# Substitutions in a minibinder directed at a recombinase

The target is a recombinase.

Target sequence: MEEIEYDLEEYEKQYERIRKDNEELLAVFREDLSNLKPATIRRHLSNVDFYINEYLLYEEPLSFDEGIYRIDDFLGWFFIRKCMWSTPASIKSTAASIKKFYKSMKDHGKIASEAYDFLCDEIKNHMPEWQALCEQYNDPEAENPFFLF

Starting binder sequence: MSELRRRVIEYLEREVRYMEAVARAMGYVFYGGANSYLEDLMTFDAVLLYAKHDDPTDAELRRASERFIRVMPEPLPELERILRET

All structures and effects described here are computed predictions, and none has been confirmed by experiment.

## Design 1: R67F

R67F, in helix 3 of the binder, is strongly disfavored by the calculation. In the starting design, R67 hydrogen-bonds to the backbone of target I80, M84 and S86, forms further hydrogen bonds with S86 and N138, and lies against M84 and Y137. The variant cannot be placed reliably on the target. A phenyl ring has no hydrogen-bond donor, so loss of this polar network is the likely cause.

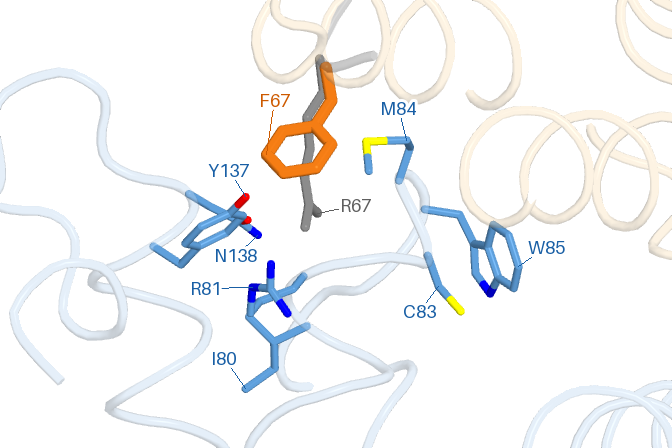
R67F laid onto the earlier design's pose near target I80, M84, Y137 and N138, with the old side chain gray, the new one orange and target residues blue. Here and below, any dashes link polar atoms that lie close in one sampled model; a bond that most other predictions lack is treated as absent in the text.

## Design 2: R67L

With R67L, predicted binding is reduced relative to the starting design. The model settles on no dependable arrangement of the complex, leaving the new contacts unknown. Leucine could in principle mimic the aliphatic part of arginine beside target M84, but it cannot donate hydrogen bonds to the surrounding backbone. Hydrophobic character alone appears insufficient here.

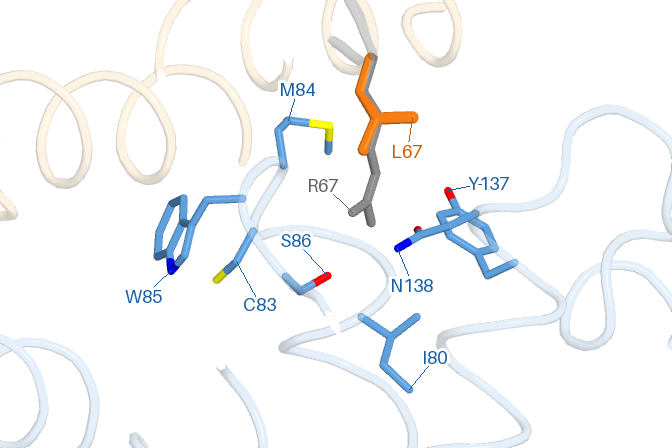
R67L superimposed on the earlier design's pose, with target I80, M84, S86, Y137 and N138.

## Design 3: V29F

V29F leaves predicted binding essentially unchanged. Valine at this binder loop position only grazes target L8, and phenylalanine does the same. The larger side chain apparently finds no additional surface to bury, and the starting sequence remains the best design so far.

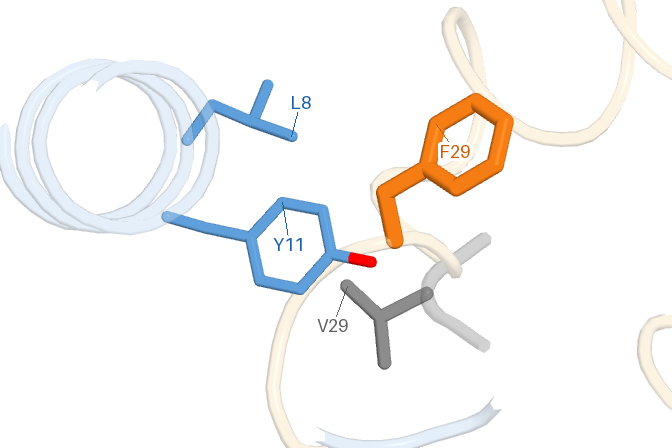
V29F beside target L8 and Y11.

## Design 4: E39L

The modelled interface deteriorates with E39L, in binder helix 2. E39 forms a salt bridge with target K82, whereas the leucine variant has no well-defined position on the target. Removing the carboxylate probably deprives the lysine of a useful charge partner, and glutamate is retained.

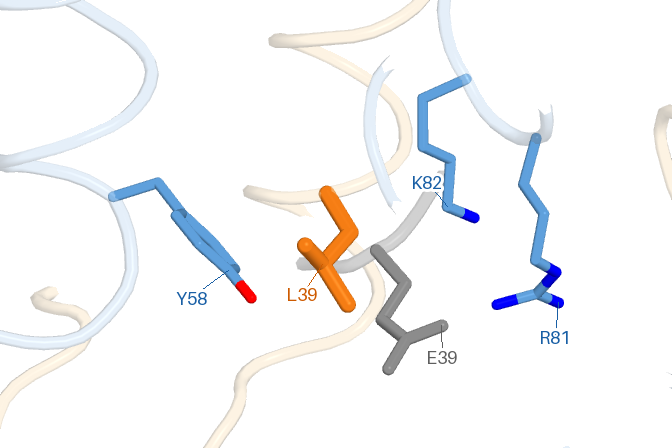
E39L with target Y58, R81 and K82.

## Design 5: R67D

R67D is computed to be highly unfavorable. The arginine's contacts around target M84 give way to a complex too uncertain to interpret. Aspartate is much shorter and accepts hydrogen bonds where arginine donates them, so it is presumably a poor match for the backbone carbonyls in this part of the target.

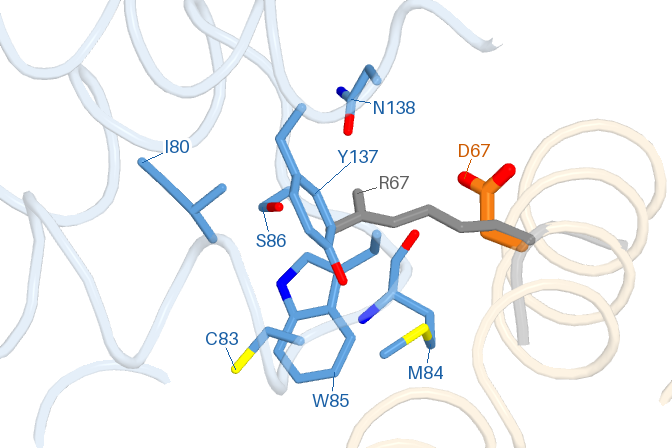
R67D overlaid on the earlier design's pose, among target I80, M84, S86, Y137 and N138.

## Design 6: L49F

The modelled interface improves markedly with L49F, in binder helix 2. Leucine rests against target F50 and E54; phenylalanine keeps both contacts and also reaches target D49. Elsewhere, a close approach between the like charges of binder D45 and target E54 disappears. The broad aromatic ring probably covers this target helix more fully, and reduced repulsion may contribute. L49F is carried forward.

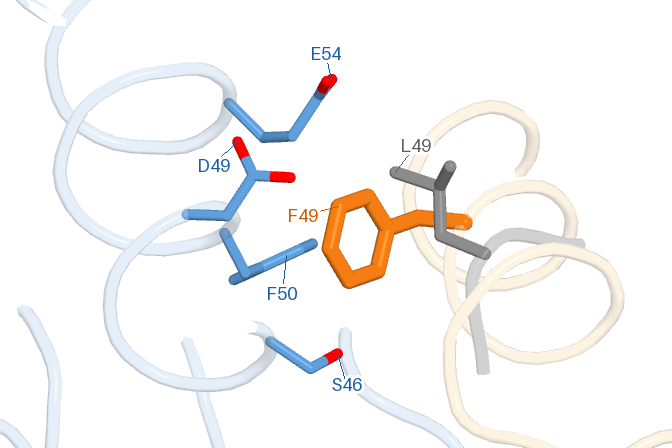
L49F against target S46, D49, F50 and E54.

## Design 7: F49T

F49T sharply reduces predicted binding compared with the best design so far, which now carries L49F. The ring that spans target D49, F50 and E54 is removed, and no trustworthy binding geometry emerges. Threonine is small and partly polar, and likely leaves much of that surface uncovered. The binder keeps F49.

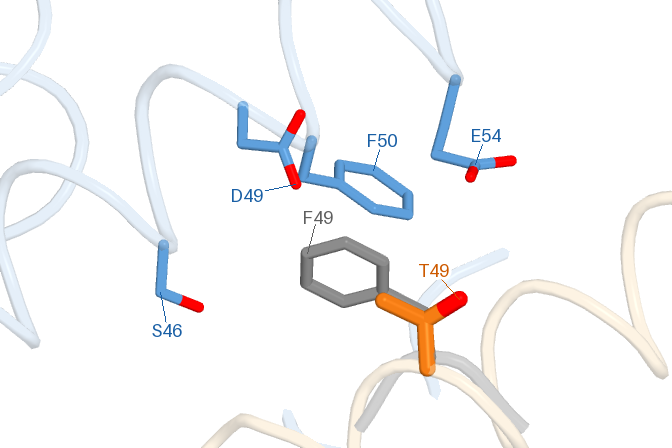
F49T with target S46, D49, F50 and E54.

## Design 8: M42I

M42I is favored by the calculation. At this helix 2 position, methionine and isoleucine both sit against the aromatic rings of target Y58 and F78, so the contacts do not explain the gain. One possibility is that the branched, less flexible isoleucine fits the same hydrophobic site at a smaller cost in conformational freedom. The best design so far becomes M42I/L49F.

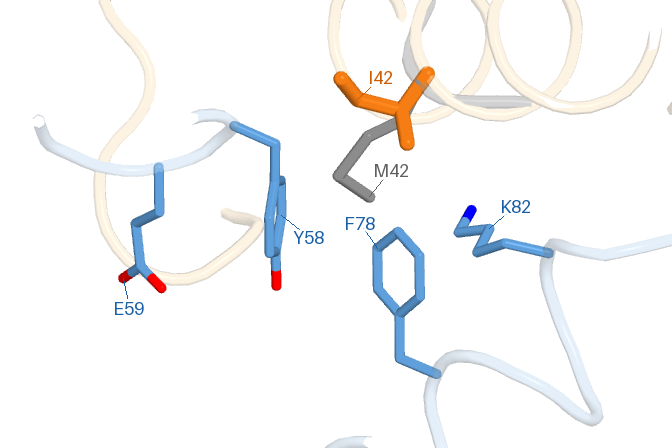
M42I near target Y58, E59, F78 and K82.

## Design 9: D54E

Predicted binding is reduced by D54E, in a binder loop. Both aspartate and glutamate hydrogen-bond to target S46, but in the variant binder D45 again lies close to the negatively charged target E54. Accommodating the longer side chain may shift the binder enough to restore this repulsion. The substitution is not kept.

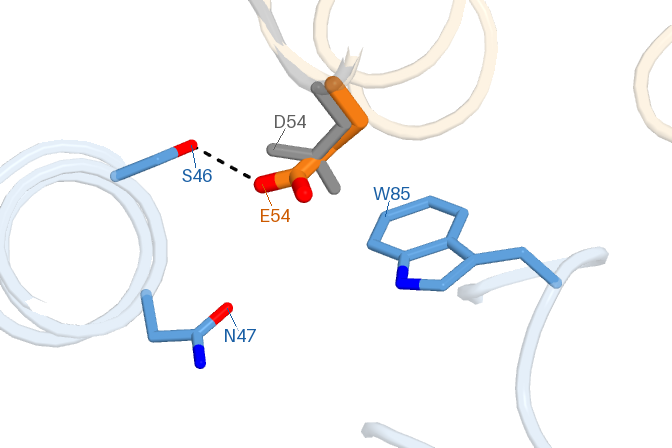
Binder substitution D54E beside target S46, N47 and W85.

## Design 10: T43D

T43D, in binder helix 2, causes a large deterioration of the modelled interface. Threonine hydrogen-bonds to target K82, while aspartate lies against that lysine and forms a salt bridge with it, which in isolation looks advantageous. However, binder F30 loses contact with target Y58 and E59, and binder D45 approaches the like charge of target E54.

Because binder E39 already pairs with K82, another carboxylate may crowd negative charge onto this face of the helix and disturb its seating. The binder retains T43.

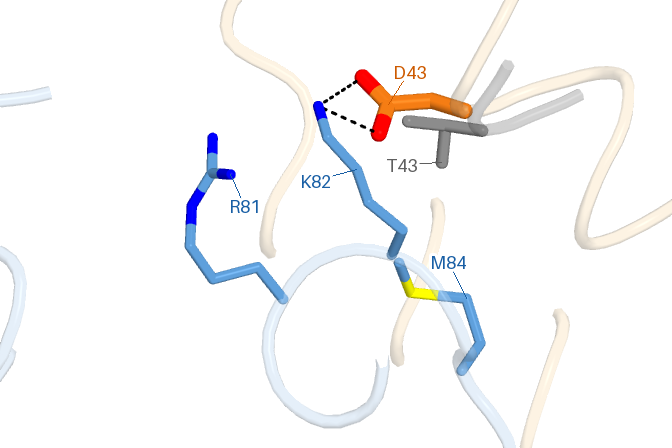
T43D with target R81, K82 and M84.

## Design 11: D45R

The charge reversal D45R is computed to be favorable. In the best design so far, D45 in helix 2 has no persistent target partner. Arginine forms a salt bridge with target E54, although it also comes near the positive charge of target R19. A binder loop rearranges as well: V29 meets target Y11, and F30 leaves target Y58 and E59 for D7 and L8.

Turning a potential repulsion into an attraction plausibly explains the gain, though the loop's contribution cannot be separated from it. M42I/D45R/L49F is carried forward.

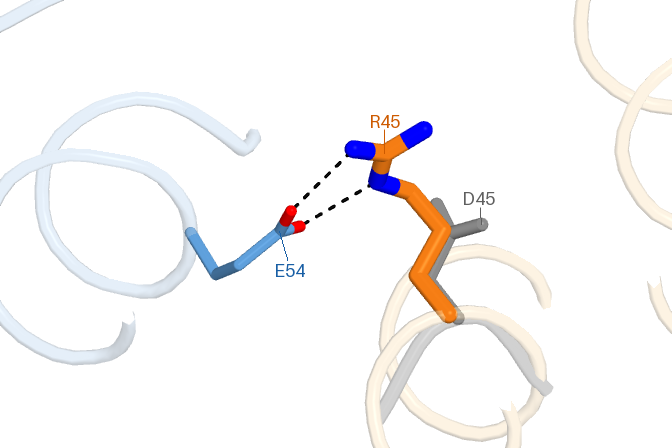
D45R and target E54.

## Design 12: F68N

The calculation is largely indifferent to F68N, in binder helix 3. Asparagine maintains the contact that phenylalanine makes with target M84, while a salt bridge between binder D54 and target R43 is lost elsewhere. The ring may be dispensable because binder V47, A64, R67 and V71 also surround M84. With no clear gain, F68 stays.

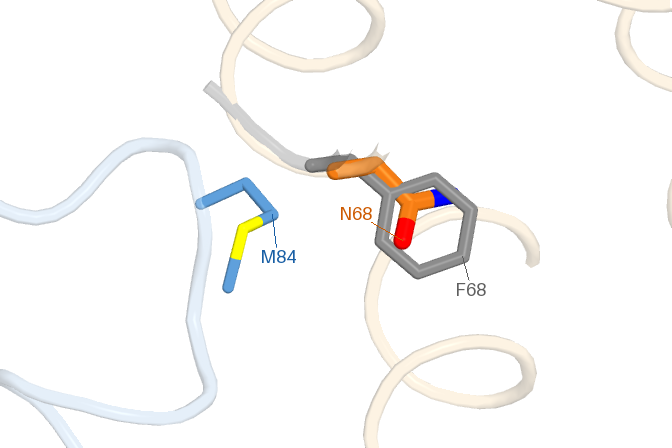
F68N next to target M84.

## Design 13: I42Y

I42Y is disfavored by the calculation. In the best design so far, isoleucine touches target E54, Y58 and F78. Tyrosine stays against Y58 and hydrogen-bonds to its backbone, but gives up E54 and F78. Binder H53 gains a backbone hydrogen bond to target S46, whereas binder F30 parts from target D7 and binder E39 loses its hydrogen bond to target Y58.

The long phenolic side chain probably fits this site less well than a compact aliphatic one, and the new hydrogen bonds do not appear to compensate. I42 is retained.

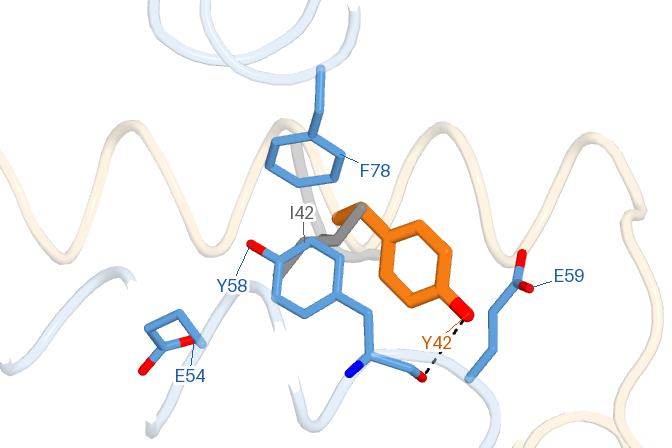
I42Y among target E54, Y58, E59 and F78.

## Design 14: F49I

The modelled interface deteriorates with F49I. Binder F49 at this stage covers target S46, D49, F50 and E54, of which isoleucine reaches only F50 and E54. The hydrogen bond from binder E39 to target Y58 is also lost, although binder R67 gains one to the backbone of target C83 and binder R45 moves clear of target R19. As with leucine, an aliphatic side chain seems unable to match the ring's coverage, and F49 is kept.

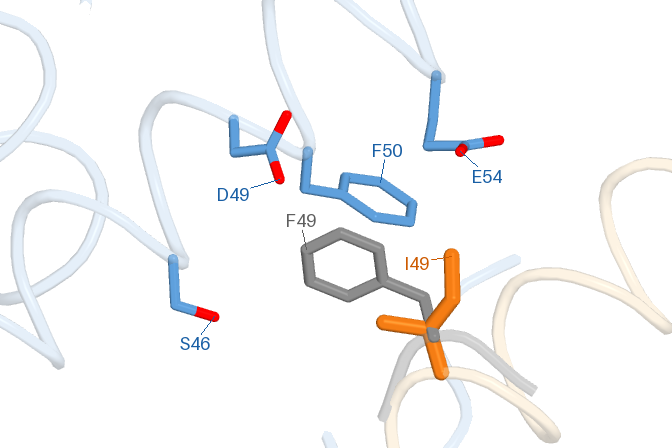
F49I against target S46, D49, F50 and E54.

## Design 15: L38I

Predicted binding is about the same after L38I, in binder helix 2. The side chain exchanges contact with target E59 for contact with target Y58. Binder G33 gains a backbone hydrogen bond to E59, while binder E39 loses its hydrogen bond to Y58. These changes may roughly cancel, and the substitution is not carried forward.

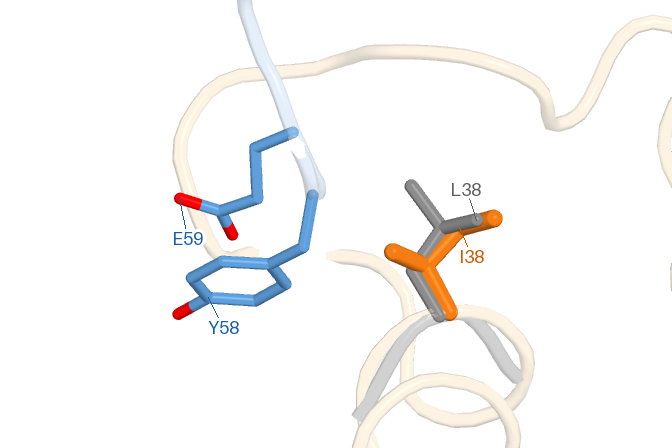
L38I beside target Y58 and E59.

## Design 16: R67S

R67S is computed to be unfavorable. Serine still touches target M84, but lacks the arginine's hydrogen bonds to target I80, M84, S86 and N138 and its contact with Y137. Binder A46 also separates from target W85, and binder A64 from M84. Serine is presumably too short to bridge these groups, and the losses nearby suggest that arginine helps hold the surrounding interface together. R67 remains.

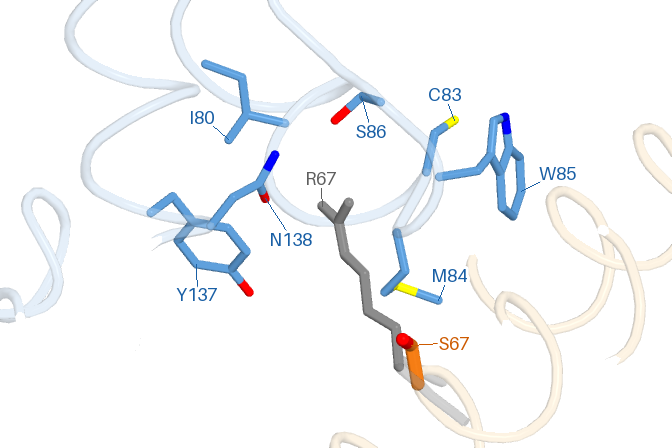
R67S with target I80, M84, W85, S86, Y137 and N138.

## Final design

The best design overall is M42I/D45R/L49F. Its predicted binding is greatly improved over the starting design, and its interface is modelled with confidence.

Final binder sequence: MSELRRRVIEYLEREVRYMEAVARAMGYVFYGGANSYLEDLITFRAVLFYAKHDDPTDAELRRASERFIRVMPEPLPELERILRET

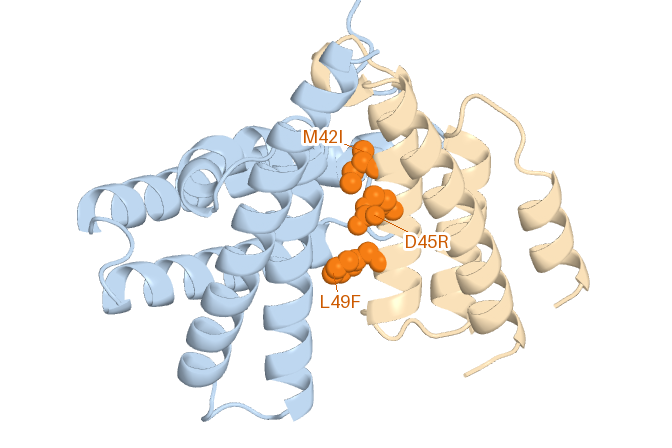
The whole final complex, with the target pale blue, the binder pale orange and the side chains changed by M42I/D45R/L49F as orange spheres.

## What the predictions favor against this target

The predictions favor a binder whose helix 2 presents well-fitted hydrophobic side chains to the target. Position 49 does best with phenylalanine, whose ring spans target S46, D49, F50 and E54; leucine, isoleucine and threonine all fall short. At position 42, facing target Y58 and F78, compact isoleucine is preferred to methionine or tyrosine.

The favored polar residues match the target in both charge and reach. Arginine at binder position 67 ties helix 3 to the target backbone around M84 and to N138, and every replacement tried is disfavored, particularly phenylalanine and aspartate. Target K82 is best served by an acidic E39 together with a neutral, hydrogen-bonding T43 on the binder. Arginine at position 45 complements target E54, and aspartate is preferred to glutamate at position 54, beside target S46.

Binder positions 29, 38 and 68 tolerate the single substitution tried at each, without computed benefit. The calculations argue against replacing the binder's R67, shrinking F49, placing tyrosine at position 42, removing the charge at position 39, or putting aspartate at position 43 or 45, even where the substitution creates a new hydrogen bond or salt bridge.